User: The target is an (S)-ureidoglycine aminohydrolase cupin domain-containing protein from Burkholderiales. Its strands mix aromatic rings with charged side chains, so how does a binder cover the greasy parts while giving polar groups partners to replace the water they lose?

Target sequence: MYCGVWRCEPGHWRIAFGPHEHELFTVLTGRCRVHAASGGWQEAGPGEALYLPPGFEGSFEVLEALTKTYAIVDRG

Starting minibinder, 78 residues: SEELEEALAQFRRMAKGDGPLFSEVVELLMNSGSKEEFMRKAMDAIRRHMAEDDEDMPYMLRQFKNLLVDMWEAYQAQ

Here is the predicted structure of the unmutated complex.
């Protein structure tokens, strides 16, 4: 398991999680959207958290310069 | 192509304007004979350019891996 604080300027890129890879993150500042390959998206702003399950495929979009705390488990 | 230009721009932003790193990765993109060769060499270059005490290194490497796939696929498609 690893965790930290991450900063990122606006942008958008594909993400794909392994079969044993999880992420939980909480936004400190900024705003982001996580788009699912199956369709739809979830947005998070300050104080809001999102969970990305194993095998998740989609994209990560930074709408406003983002600072988030994250925890990742990868047991494969 | 627009897809390649977008992938390169996103890489440059994630690399925080590190010109030497960007140039090295673009050269690898053009000169690698396979996706495996490109991914391996580009990830090694990224590790060399990151500070050894960077708390975000594992997370950043994971994000760079995703961007490199985008770059390779966009380059092969044109």
């Amino acid at each position: 398991m690893y965790c930290g604080v991450w900063r990122c300027e606006p942008g958008h890129w594909r993400i794909a999680f392994g079969p044993h890879e999880h992420e939980l993150f909480t936004v400190l500042t900024g705003r982001c959207r996580v788009h699912a390959a199956s369709g739809g998206w979830q947005e998070a702003g300050p104080g809001e958290a999102l969970y990305l399950p194993p095998g998740f495929e989609g994209s990560f979009e930074v709408l406003e310069a983002l600072t988030k705390t994250y925890a990742i488990v990868d047991r494969g | 192509s627009e897809e390649l230009e977008e992938a390169l721009a996103q890489f440059r932003r994630m690399a925080k304007g590190d010109g030497p790193l960007f140039s090295e990765v673009v050269e690898l993109l053009m000169n690698s004979g396979s996706k495996e060769e490109f991914m391996r060499k580009a990830m090694d270059a990224i590790r060399r350019h990151m500070a050894e005490d960077d708390e975000d290194m594992p997370y950043m490497l994971r994000q760079f891996k995703n961007l490199l796939v985008d770059m390779w696929e966009a380059y092969q498609a044109q």

Reply: Each trial tests that balance by mutating the running best, initially a design with no reliably predicted placement on the target. All structures and binding outcomes here are computed, and none is measured in an assay.

User: What does R13E do in the binder's first helix?

Reply: It is predicted to weaken binding. The charge goes from positive to negative, but neither version has a dependable pose, so contacts cannot explain the result.

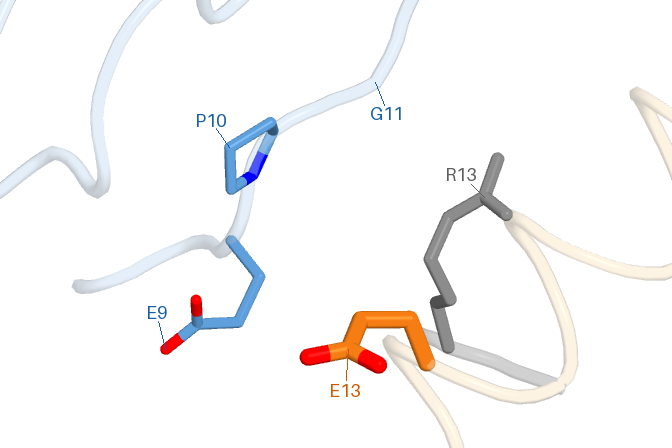
Binder mutation R13E with target E9, P10 and G11, showing the old side chain in gray, the new one in orange and target residues in blue. Dashes in these pictures mark polar contacts in a single prediction; the text follows the consensus of the predictions, so the two can differ.

User: And M14Y, in the same helix?

Reply: Predicted binding weakens. A flexible methionine becomes a bulkier aromatic residue, and again there is no trustworthy placement to interpret.

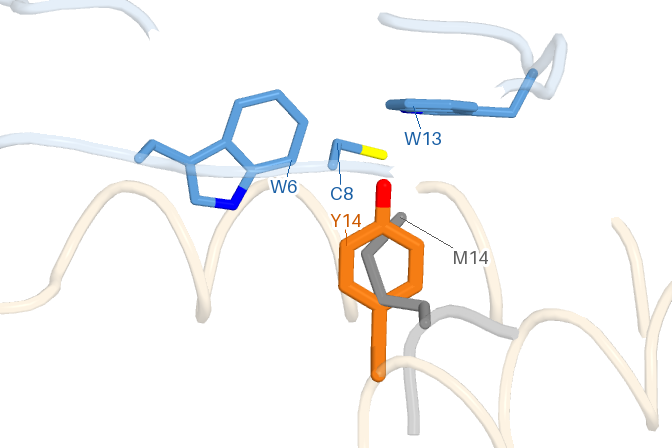
Binder mutation M14Y with target W6, C8 and W13.

User: What about R62E/D70N in helix 4?

Reply: The pair is predicted to weaken binding. One mutation reverses a positive charge and the other removes a negative one. Their effects cannot be separated, and the pose remains uncertain.

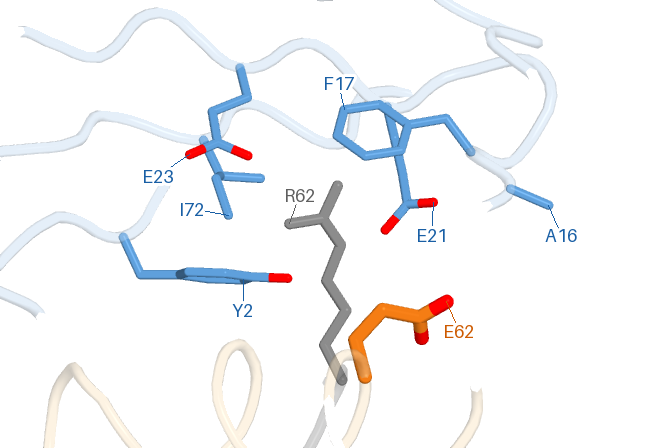
Binder mutation R62E with target F17, E21, E23 and I72.

User: How does R62I fare alone?

Reply: Weaker binding is expected. Replacing the long, charged arginine with a branched hydrocarbon yields no reliable contacts to examine. The starting design is still the running best.

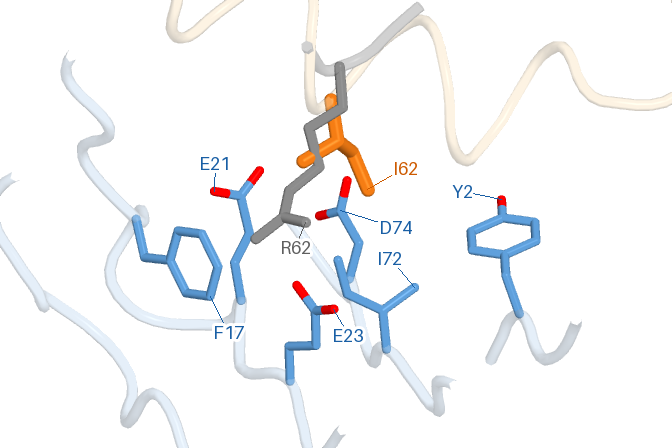
Binder mutation R62I with target F17, E21 and I72.

User: What happens with D56N/R62K?

Reply: Together they are predicted to strengthen binding greatly, and both enter the running best, which now has a well-defined pose. Binder N56, in a loop, hydrogen-bonds to the backbone of target V5 and to target Y70, also resting against that tyrosine. Binder K62 lies against target F17 and I72 and forms a salt bridge with E21.

Unlike aspartate, asparagine has a side chain that donates hydrogen bonds, which may suit a partly buried site. Lysine offers a hydrocarbon stem with a charged tip. Neither mutation can be credited alone.

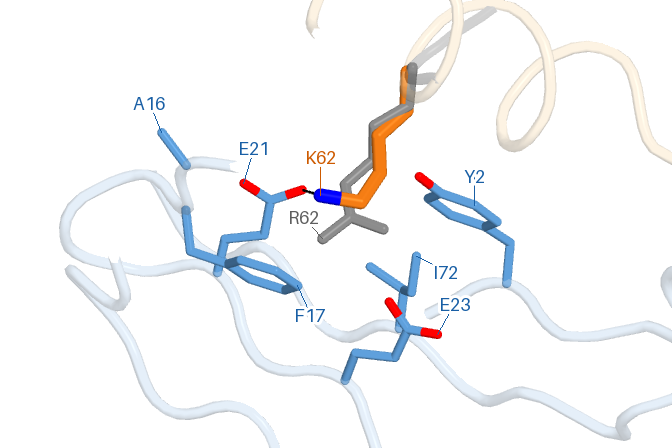
Binder mutation R62K with target F17, E21 and I72.

User: On that background, what does Q63A do in helix 4?

Reply: It is predicted to weaken binding sharply. Binder Q63 hydrogen-bonds to target W13, which alanine's methyl group cannot do. The placement becomes uncertain, suggesting that this glutamine helps locate the helix.

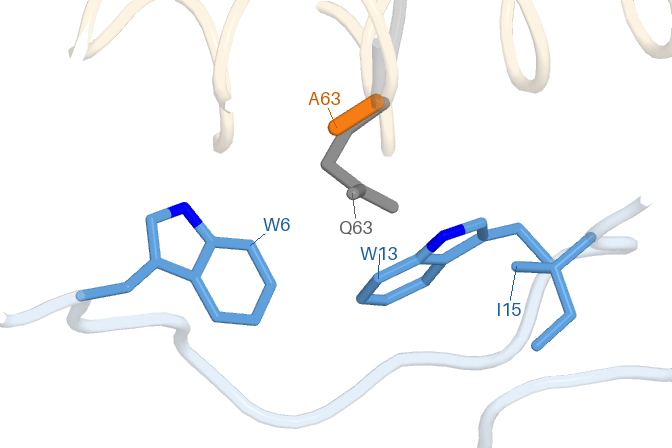
Binder mutation Q63A with target W6, W13 and I15.

User: And N56Y in the loop?

Reply: Modelled binding weakens greatly, and no reliable pose remains. Tyrosine probably cannot reproduce the compact amide's hydrogen bonds to target Y70 and the V5 backbone.

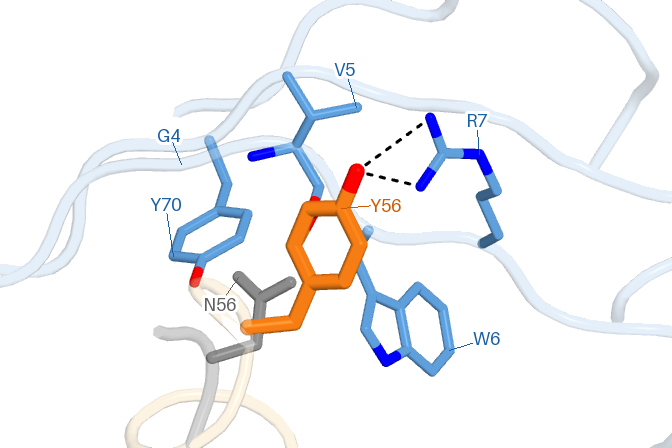
Binder mutation N56Y with target V5, W6 and Y70.

User: What about D70K in helix 4?

Reply: The prediction is much weaker binding. Binder D70 sits against target R14, forming a salt bridge with its side chain and a hydrogen bond to its backbone. With lysine the pose is unresolved, plausibly because like charges would face each other.

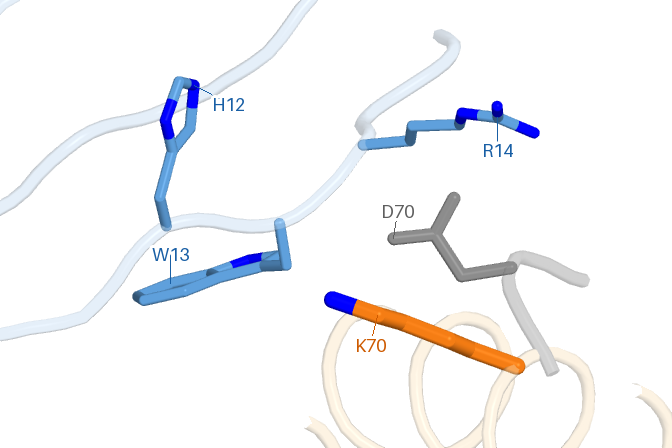
Binder mutation D70K with target H12, W13 and R14.

User: How does Q63V/N66P turn out in that helix?

Reply: It is expected to weaken binding greatly, leaving no dependable placement. Valine cannot supply binder Q63's hydrogen bond to target W13. Proline replaces an asparagine that touches target I15, and it tends to disrupt helices. Either mutation or both could be responsible.

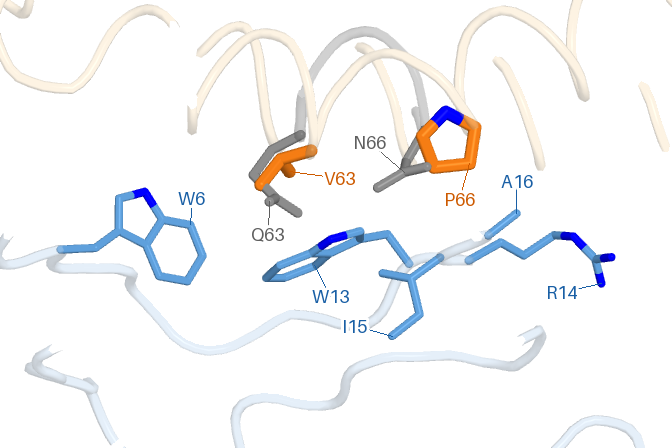
Binder mutations Q63V/N66P with target W6, W13, R14 and I15.

User: What does R13K do in helix 1?

Reply: Predicted binding is essentially unchanged. Binder R13 only grazes target P10 and G11, while lysine hydrogen-bonds to the P10 backbone. A peripheral bond may gain little over bonding to water. The running best still carries only D56N/R62K.

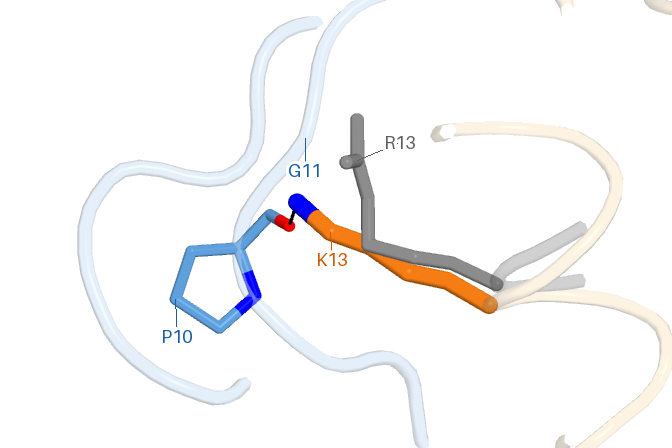
Binder mutation R13K with target P10 and G11.

User: And M60Q in helix 4?

Reply: This is predicted to strengthen binding and is carried forward. Methionine rests against target W6, whereas glutamine hydrogen-bonds to it. Tryptophan has a ring NH as well as a greasy face, so a polar partner can suit it. That bond may outweigh the lost packing, which includes binder M14's contact with target W6.

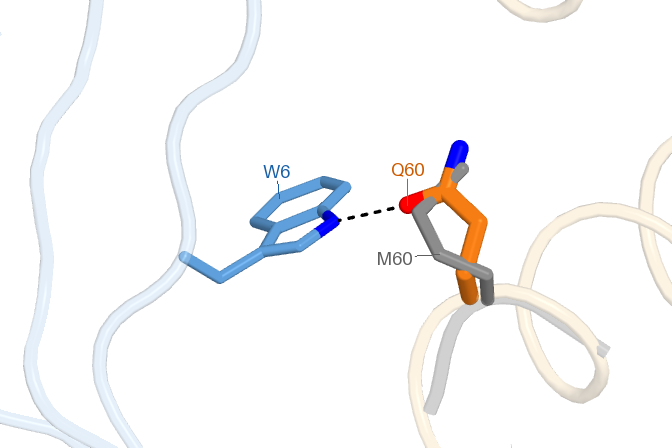
Binder mutation M60Q with target W6.

User: What happens with Q10T in helix 1?

Reply: Binding is predicted to weaken. Binder Q10 lies against target G11 and W13 and hydrogen-bonds to the H12 backbone. Threonine keeps only the W13 contact and is probably too short to reach that backbone.

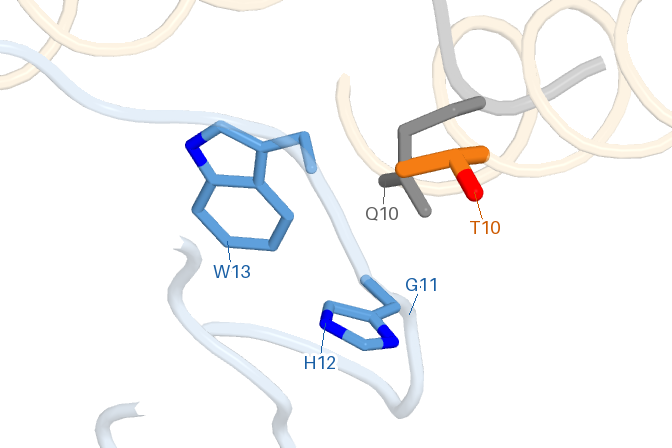
Binder mutation Q10T with target G11, H12 and W13.

User: What about Q10Y instead?

Reply: A large weakening is predicted. Tyrosine touches target C8, G11 and W13 but loses the H12 backbone bond. Elsewhere, binder N66 gains contact with target W13 while binder M14 loses it. The new packing apparently fails to make up for these losses, so Q10 stays.

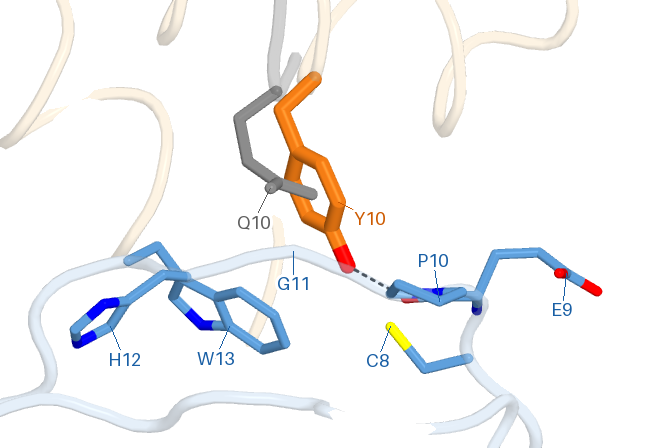
Binder mutation Q10Y with target C8, G11, H12 and W13.

User: How does N66G fare in helix 4?

Reply: It is predicted to strengthen binding greatly and joins the running best. Asparagine leans on target I15, whereas glycine merely brushes target R14. New packing appears nearby, with binder Q63 against target W13 and binder V69 against target R14. Glycine usually costs helix stability, but removing the side chain here may let its neighbours settle closer to the strand.

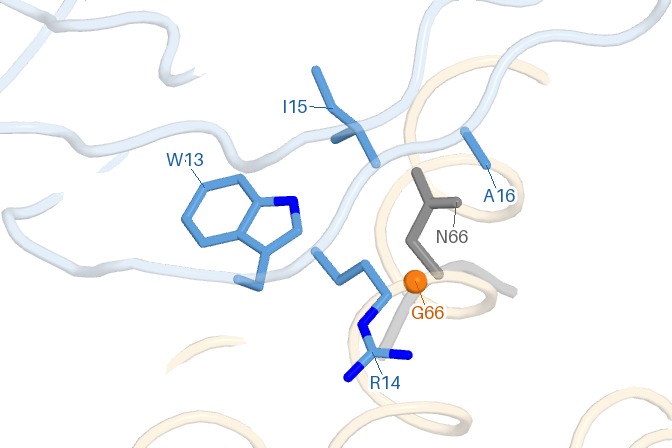
Binder mutation N66G with target W13, R14 and I15.

User: With G66 in place, what does Q10Y do?

Reply: It again weakens predicted binding greatly. Tyrosine contacts target G11 and H12, but glutamine's H12 backbone bond and W13 contact are gone, and the binder shifts. Every replacement tried here loses that bond, which suggests it matters.

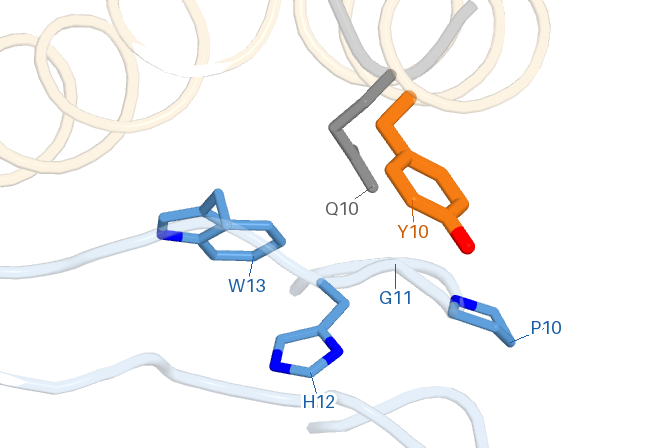
Binder mutation Q10Y with target G11, H12 and W13.

User: And Y59R in helix 4?

Reply: Computed binding becomes far weaker. Binder Y59 nestles among target Y2, W6, E23, K68, Y70 and I72, hydrogen-bonding to E23 and K68. Its ring seems suited to the hydrophobic surroundings and its hydroxyl to the charged pair. Arginine lacks that combination and gives no reliable pose.

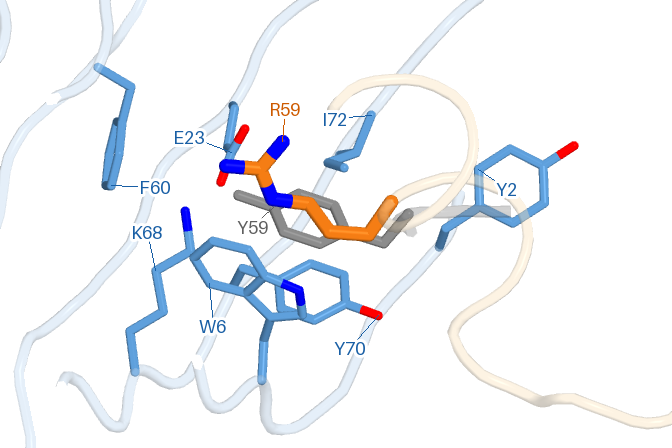
Binder mutation Y59R with target Y2, W6, E23, K68, Y70 and I72.

User: What does N56Y do on this running best?

Reply: It is predicted to weaken binding. This time a pose persists, with tyrosine against target W6, but the hydrogen bonds to target V5 and Y70 disappear along with the Y70 packing. The penalty is smaller than before, perhaps because Q60 and G66 help hold the binder in place.

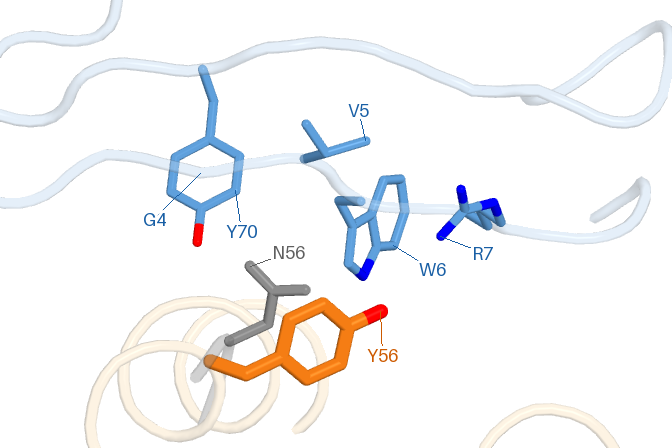
Binder mutation N56Y with target V5, W6 and Y70.

User: Which design is best overall?

Reply: The one carrying D56N/M60Q/R62K/N66G, which has a confidently modelled interface and is predicted to bind far more strongly than the start.

Its sequence: SEELEEALAQFRRMAKGDGPLFSEVVELLMNSGSKEEFMRKAMDAIRRHMAEDDENMPYQLKQFKGLLVDMWEAYQAQ

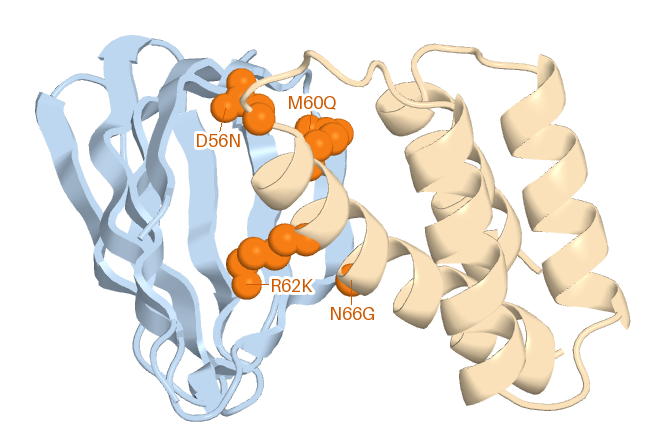
The whole final complex, with the target pale blue, the binder pale orange and side chains that differ from the start as orange spheres.

User: So what does this target want from a binder?

Reply: The predictions favor a helix lying close against the strands, with side chains that combine packing and polar bonds. On binder helix 4, that means tyrosine at 59 for the mixed aromatic and charged pocket, and glutamines at 60 and 63 for target W6 and W13. Lysine at 62 reaches target E21, though its benefit is seen only together with D56N. Glycine at 66 appears to make room, and acidic D70 and E73 pair with target R14.

Outside that helix, the predictions favor amides that reach the target backbone, namely binder Q10 and N56. Binder M14, P58, L67 and V69 add hydrophobic contacts, although P58, L67, V69 and E73 are untested by mutation.

They disfavor tyrosine at binder positions 10 and 56, shortening Q10 or Q63, and positive charge at 59 or 70. Proline at 66 is also suspect, though it is tested only in a pair.